# Nanobody mutations against a Lactobacillaceae cysteine desulfurase

Target, cysteine desulfurase from Lactobacillaceae (possibly a single domain): MAFQKLVQVDGDSKSYEINAKIKKYSLLDLGFVKTNNGVYNLERSLDPTSPYNQGIKLKVSVSKDLDGLKMSTVTGNGLRAVNIFKREEDQPLVEQYHYLLNSLIDREVLKVHA

Starting nanobody (both chains numbered sequentially, without an antibody scheme): EVQLQASGGGLVQAGGSLRLSCAASRSVSSFYQTGWYRQAPGKQRELVASITAFGRTYYPDSVKGRFAISRDNAENTVYLQMNSLKPEDTAVYYCNTIYGLNKNFWGQGTQVTVSS

Backbone model:
């Protein structure tokens, strides 16, 4: 998938965009990893019982120039998108997803699109 | 960097109780997830309790109803209350946290030995 200015994760009712106030130090402090190509990546399992990065994950990428966003919920191997909003048994995953997004919003990385 | 100091282990008779403490160098309210794990000789490390940032707790069936995880934000400490201990609970216990959103830290282990 390509970087976008506006992203809506499959099944989410809200869309998100990069906050204009975004800072590189906030990304690193939150645990994003900068790639050789300058992209900032966060990949975090939504499984509340695993300390390891296993199970369904949130993936977030911020472009080198801090103006492009990728965001999806995926299988543990990262190869397939998963809609975490369909099944009642996935509510714990949705709770963790919202925590991650709220943390990104509180640190002025993302904002909810009005 | 998060430093975690686990303590409270020891020798206890079967049926007894222990409380493990995991003191953190950062506010525990900043932790995405915190857990207690144990590893007996020759076995894989296994989860015994976890707590999310929202306070939701999880336990495997082997300890459910006997172990309780909690956190004290004022003391920057996560606790594991272990009751009705059995010899099969004998292991080294480790605390772990995910700080920020992706930074994984482990404390040193504390030995728990349950005699029959």
């Amino acid at each position: 998938m390509a970087f976008q200015k506006l992203v809506q994760v499959d099944g989410d009712s809200k869309s998100y965009e990069i906050n204009a106030k975004i800072k590189k130090y906030s990304l690193l402090d939150l645990g994003f990893v900068k790639t050789n190509n300058g992209v900032y990546n966060l990949e975090r399992s939504l499984d509340p019982t695993s300390p390891y990065n296993q199970g369904i994950k949130l993936k977030v990428s911020v472009s080198k120039d801090l103006d492009g966003l990728k965001m999806s919920t995926v299988t543990g191997n990262g190869l397939r998108a998963v809609n975490i909003f369909k099944r009642e048994e996935d509510q714990p995953l949705v709770e963790q997803y919202h925590y991650l997004l709220n943390s990104l919003i509180d640190r002025e990385v993302l904002k909810v699109h009005a | 960097e998060v430093q975690l100091q686990a303590s409270g282990g020891g020798l206890v008779q079967a049926g007894g109780s222990l409380r493990l403490s995991c003191a953190a160098s950062r506010s525990v309210s900043s932790f995405y997830q915190t857990g207690w794990y144990r590893q007996a000789p020759g076995k894989q490390r296994e989860l015994v309790a976890s707590i999310t940032a929202f306070g939701r707790t999880y336990y495997p069936d082997s300890v459910k109803g006997r172990f309780a995880i909690s956190r004290d934000n004022a003391e920057n400490t996560v606790y594991l209350q272990m009751n009705s201990l059995k010899p099969e609970d004998t292991a080294v216990y480790y605390c772990n946290t995910i700080y920020g959103l992706n930074k994984n830290f482990w404390g040193q282990g504390t030995q728990v030995t349950v005699s029959s």

Binding was never measured; every structure and outcome here came from computational prediction.

## S50->F + L101->Q

The candidate with S50->F + L101->Q was predicted to bind far worse than the start. S50 in CDR2 had hydrogen-bonded to the backbone of target P48, while L101 in CDR3 lay against target L30, L42, L100, S103 and L104. The model could not place the candidate reliably. Losing a hydroxyl or putting an amide among leucines could each have been responsible.

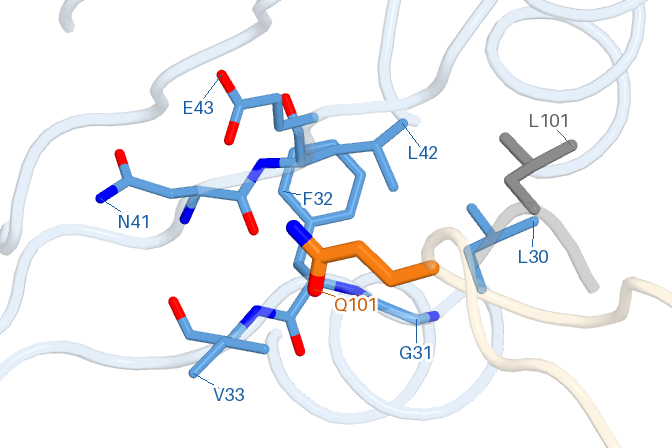
L101->Q laid onto the earlier pose near target L30, G31 and L42, with the old side chain gray, the new one orange and target residues blue. The close-ups each come from a single predicted structure, whose polar contacts are dashed; the discussion ignores those that don't recur across predictions.

## Y58->K + N102->G

Y58->K + N102->G also made predicted binding much weaker and left the pose uncertain. The ring of Y58 in CDR2 had rested on target P48 and T49, and N102 in CDR3 had touched target L42 and hydrogen-bonded to the backbone of target G31. Lysine offers no flat ring, and glycine no side chain.

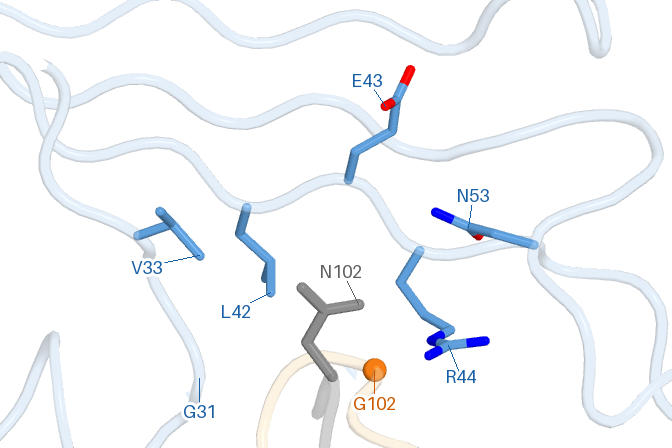
N102->G laid onto the earlier pose near target G31, L42 and R44.

## S29->L + L101->S

With S29->L + L101->S, the nanobody was far less likely to bind, by the model, and no dependable complex emerged. S29 in CDR1 had made no consistent contact, so suspicion fell mainly on position 101, where a small polar serine would leave the target's leucine patch uncovered.

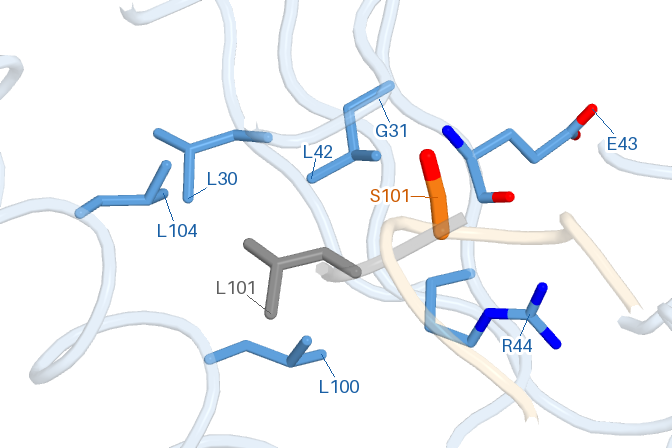
L101->S laid onto the earlier pose near target L30, L42, L100 and L104.

## Q33->P + N104->D

Q33->P + N104->D was computed to be highly unfavorable. Q33 in CDR1 had touched target P48 and hydrogen-bonded to the backbone of target S50; N104 in CDR3 had bonded to that of target P51. Neither replacement can ordinarily donate a hydrogen bond, which may explain why no clear pose was found.

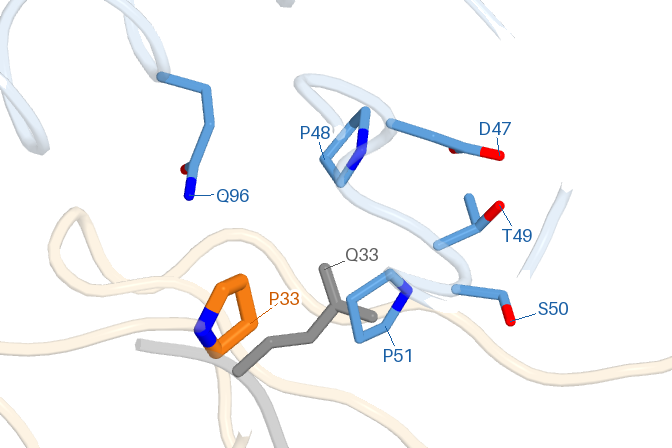
Q33->P beside target P48, T49, S50 and P51.

## Y32->P + N104->T

Y32->P + N104->T was far inferior by the score, with no trustworthy placement. Y32 in CDR1 had nestled among target R44, Q96, Y99 and L100, hydrogen-bonding to target Q96 and the target S45 backbone. Proline has neither that reach nor a polar tip, and the shorter threonine may also have missed the bond N104 made.

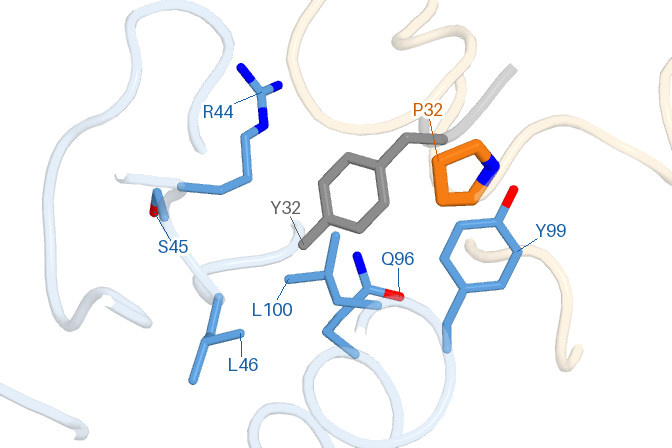
Y32->P among target R44, S45, Q96 and Y99.

## Y32->T + F54->G

Predicted binding was weaker for Y32->T + F54->G, and its pose was again unresolved. Threonine kept a hydroxyl, but probably too near the backbone to reach tyrosine's partners. Glycine removed the CDR2 ring that had leaned on target E95 and Y99. The start remained the best design so far.

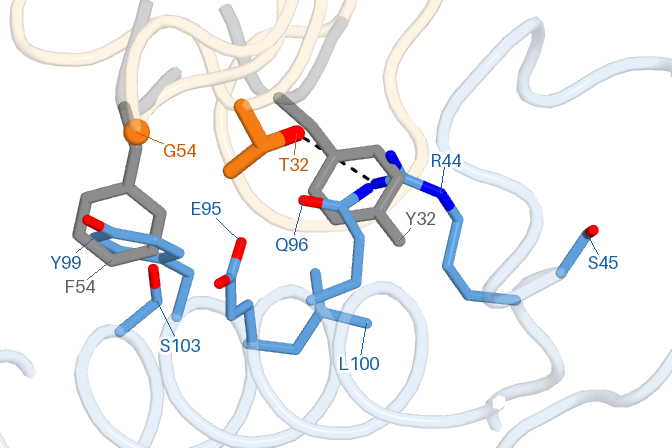
Y32->T and F54->G near target S45, E95, Q96 and Y99.

## Y32->R + A53->F

Y32->R + A53->F was predicted to bind far better and became the best design so far. R32 kept the hydrogen bonds to target S45 and Q96, still lay against target Y99 and L100, and added a backbone bond to target Y99. Arginine, like tyrosine, is long with a polar end. F53 in CDR2 offered target Y99 a ring in place of a methyl group. Binder G100 also gained a backbone bond to target Y99, while Q33 switched to the target T49 backbone. Neither mutation could be credited alone.

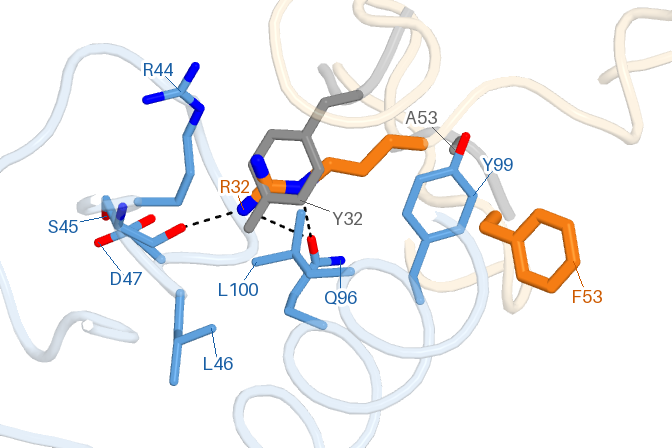
Y32->R and A53->F near target S45, Q96, Y99 and L100.

## G100->M + N104->L

Adding G100->M + N104->L left predicted binding essentially unchanged, so neither was kept. M100 in CDR3 retained the backbone bond and reached target S103 and R107, and binder K103 formed a salt bridge with target D29. However, N104 had by then been hydrogen-bonding to target Y52, which leucine only grazed. Gain and loss may have cancelled.

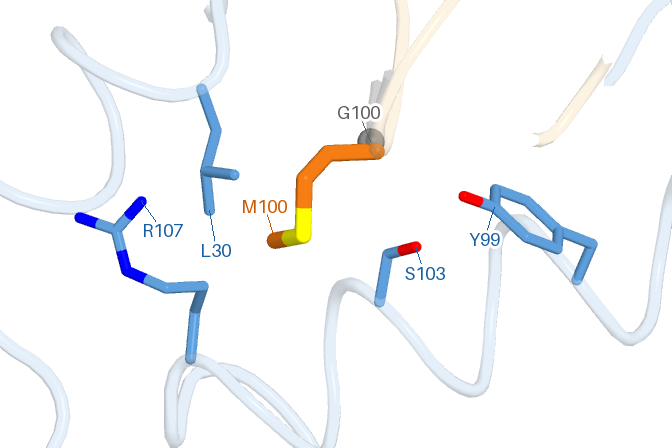
G100->M near target Y99, S103 and R107.

## I98->K + L101->V

I98->K + L101->V was much less likely to bind, by the model, than the best design so far. Lysine gave up the contact that I98 in CDR3 had made with target P51. Valine still touched target L30 and L42 but no longer reached target L100, S103 or L104, suggesting that being hydrophobic was not enough. The pose shifted, and R32 lost its bonds to target S45 and Y99.

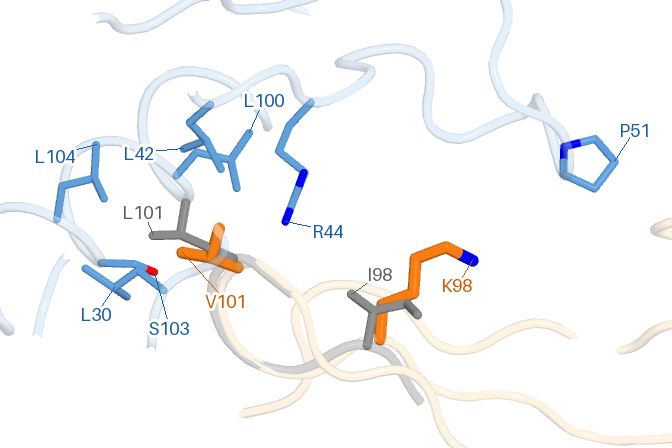
L101->V and I98->K near target L30, L42, P51 and L104.

## N96->T + L101->G

N96->T + L101->G was computed to be unfavorable. N96 in CDR3 had only brushed target Y52, so little was lost there. G101 kept the backbone bond to target R44 but shed all of leucine's packing, and neighboring G100 and N102 lost hydrogen bonds. The leucine side chain seemed to help anchor the loop.

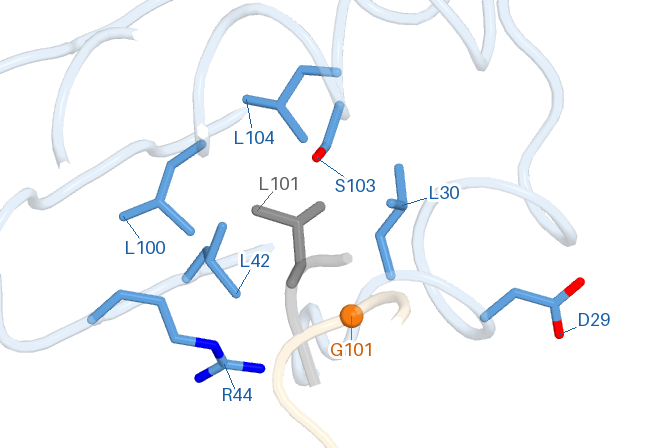
L101->G facing target L30, L42, R44 and L104.

## S50->L + R56->E

Predicted binding fell sharply with S50->L + R56->E, and the model settled on no convincing pose. R56 in CDR2 had touched target P92 and formed a salt bridge with target E95, which a glutamate would probably repel. Leucine also removed the hydroxyl of S50, by then bonded to the target T49 backbone.

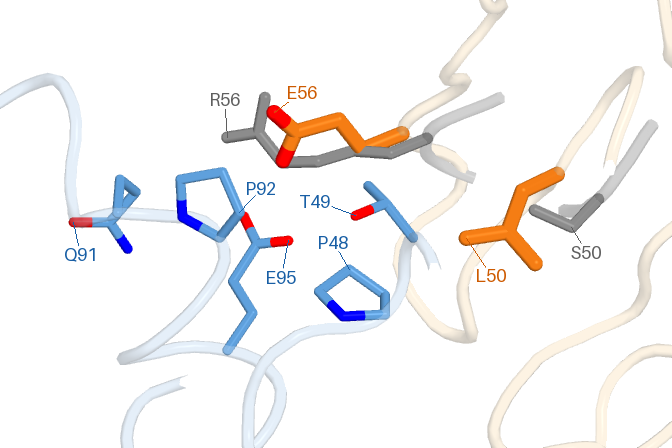
R56->E and S50->L near target P48, T49, P92 and E95.

## R32->Y + N102->S

R32->Y + N102->S was predicted to bind much worse. The restored tyrosine made nearly the same contacts as arginine. S102 bonded through its backbone to target R44, whereas N102 had engaged target L30 and the target D29 backbone; N104 also lost its bond to target Y52. These modest changes did not readily explain so large a drop.

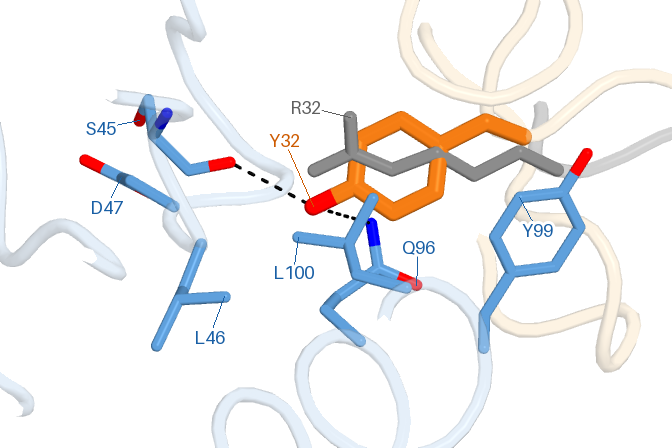
R32->Y among target S45, Q96, Y99 and L100.

## N96->Y + G100->I

The N96->Y + G100->I candidate was inferior by the score. Y96 gained contact with target P51, but I100 lost the backbone bond to target Y99 and made only glancing contacts. Isoleucine branches close to the backbone and may have fitted less well than glycine or methionine. Binder R32 also came near the like-charged target R44.

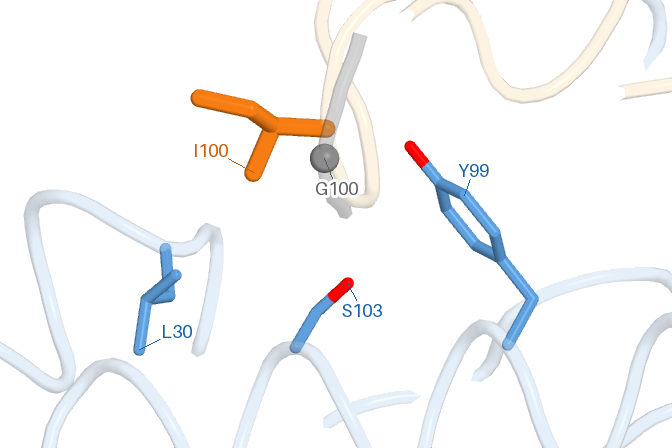
G100->I near target L30, Y99 and S103.

## F54->V + G100->M

Predicted binding was stronger with F54->V + G100->M, and both mutations were carried forward. M100 again kept its backbone bond and lay against target S103 and R107, and the salt bridge from binder K103 to target D29 returned. V54 scarcely reached target E95, but F53 took over that contact. Unlike the earlier methionine candidate, this one retained N104, although a contribution from valine could not be excluded.

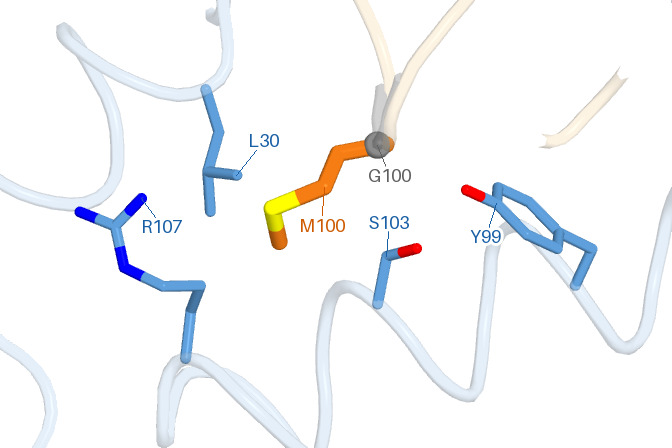
G100->M beside target L30, Y99, S103 and R107.

## R32->T + S50->I

R32->T + S50->I was far inferior by the score to the new best design so far, and its placement was unreliable. Threonine was probably again too short to reach target S45 and Q96, while isoleucine put hydrophobic bulk where serine had bonded to the target backbone.

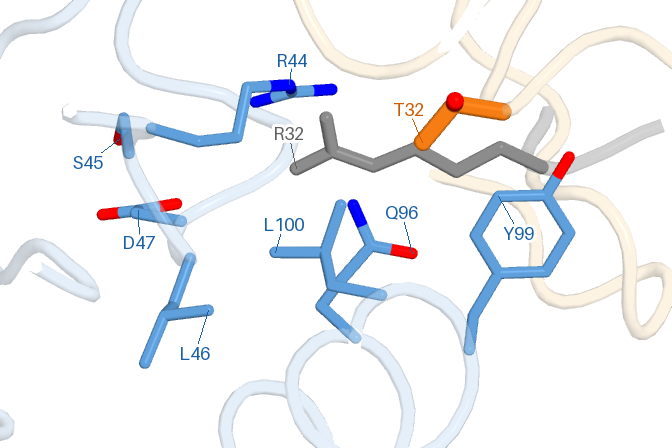
R32->T near target S45, Q96, Y99 and L100.

## S30->I + N96->Y

S30->I + N96->Y was about as likely to bind, by the model, and was not adopted. Position 30 in CDR1 bonded to target Y99 through its backbone, which isoleucine preserved. Y96 again touched target P51, but Q33 changed partners and binder S50 lost its bond to target T49, so contacts appeared mostly to be traded.

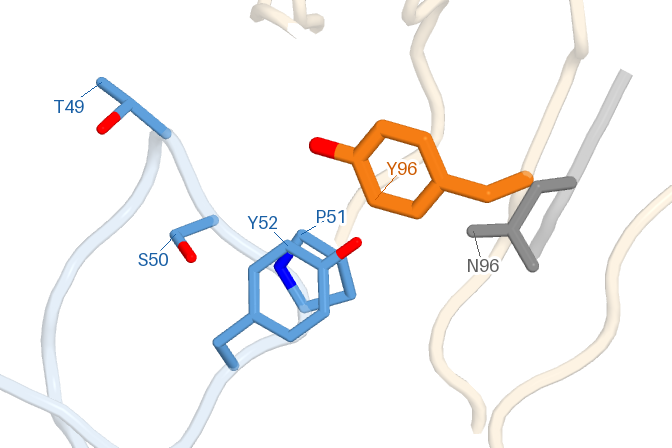
N96->Y beside target P51 and Y52.

## Y58->K + N102->Q

Y58->K + N102->Q was predicted to bind worse. K58 exchanged ring packing for a salt bridge with target D47 and a hydrogen bond to target T49, but Q33 and binder S50 lost their bonds to that threonine. Q102, just one carbon longer than asparagine, found no lasting contact. The new charge pair apparently did not make up for these losses.

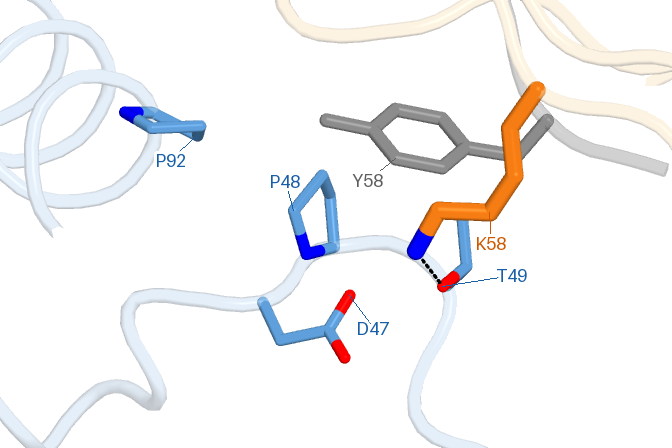
Y58->K near target D47, P48 and T49.

## S30->W + R32->I

S30->W + R32->I was computed to be strongly unfavorable, with no credible pose. Isoleucine could not replace arginine's side-chain hydrogen bonds to target S45 and Q96. Position 30 had tolerated isoleucine, but the much larger tryptophan may have crowded the area around target Y99.

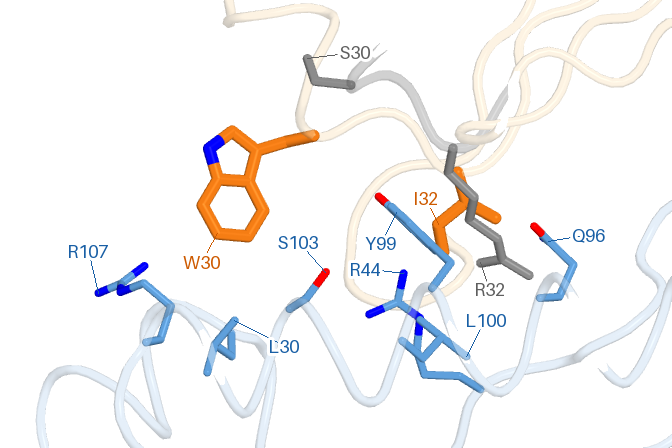
R32->I and S30->W near target R44, Q96, Y99 and L100.

## The final design and what this target wants

The best design overall carried Y32->R + A53->F + F54->V + G100->M. It was predicted to bind far better than the start, with a confidently modelled interface.

Final sequence: EVQLQASGGGLVQAGGSLRLSCAASRSVSSFRQTGWYRQAPGKQRELVASITFVGRTYYPDSVKGRFAISRDNAENTVYLQMNSLKPEDTAVYYCNTIYMLNKNFWGQGTQVTVSS

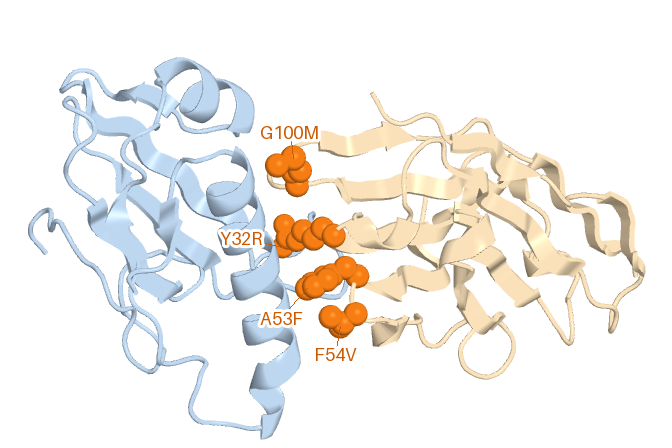
The final complex, with the target pale blue, the nanobody pale orange and the mutated side chains as orange spheres.

Because mutations came in pairs, preferences at single positions remain inferences. The predictions favored a long side chain with a polar tip at binder position 32, reaching target S45 and Q96. Arginine featured in the best designs and tyrosine held a pose, whereas no candidate with proline, threonine or isoleucine did. They also favored leucine at binder position 101 against the target's leucine patch, since every smaller or polar replacement came with weaker predicted binding.

Along the target's helix, the favored arrangement put binder F53 on target E95 and Y99, the positive R56 opposite target E95, and the flexible M100 on target S103 and R107. Along the target's P48 to Y52 loop, it combined hydrogen bonds from binder Q33, S50 and N104 with packing from Y58 and I98. Binder N102 and K103 engaged target D29. Binder positions 30, 54 and 96 appeared to allow some variation.

The predictions argued against hydrophobic bulk at binder position 50, a negative charge at 56, lysine at 58 or 98, proline in the contacting part of CDR1, and replacing N102.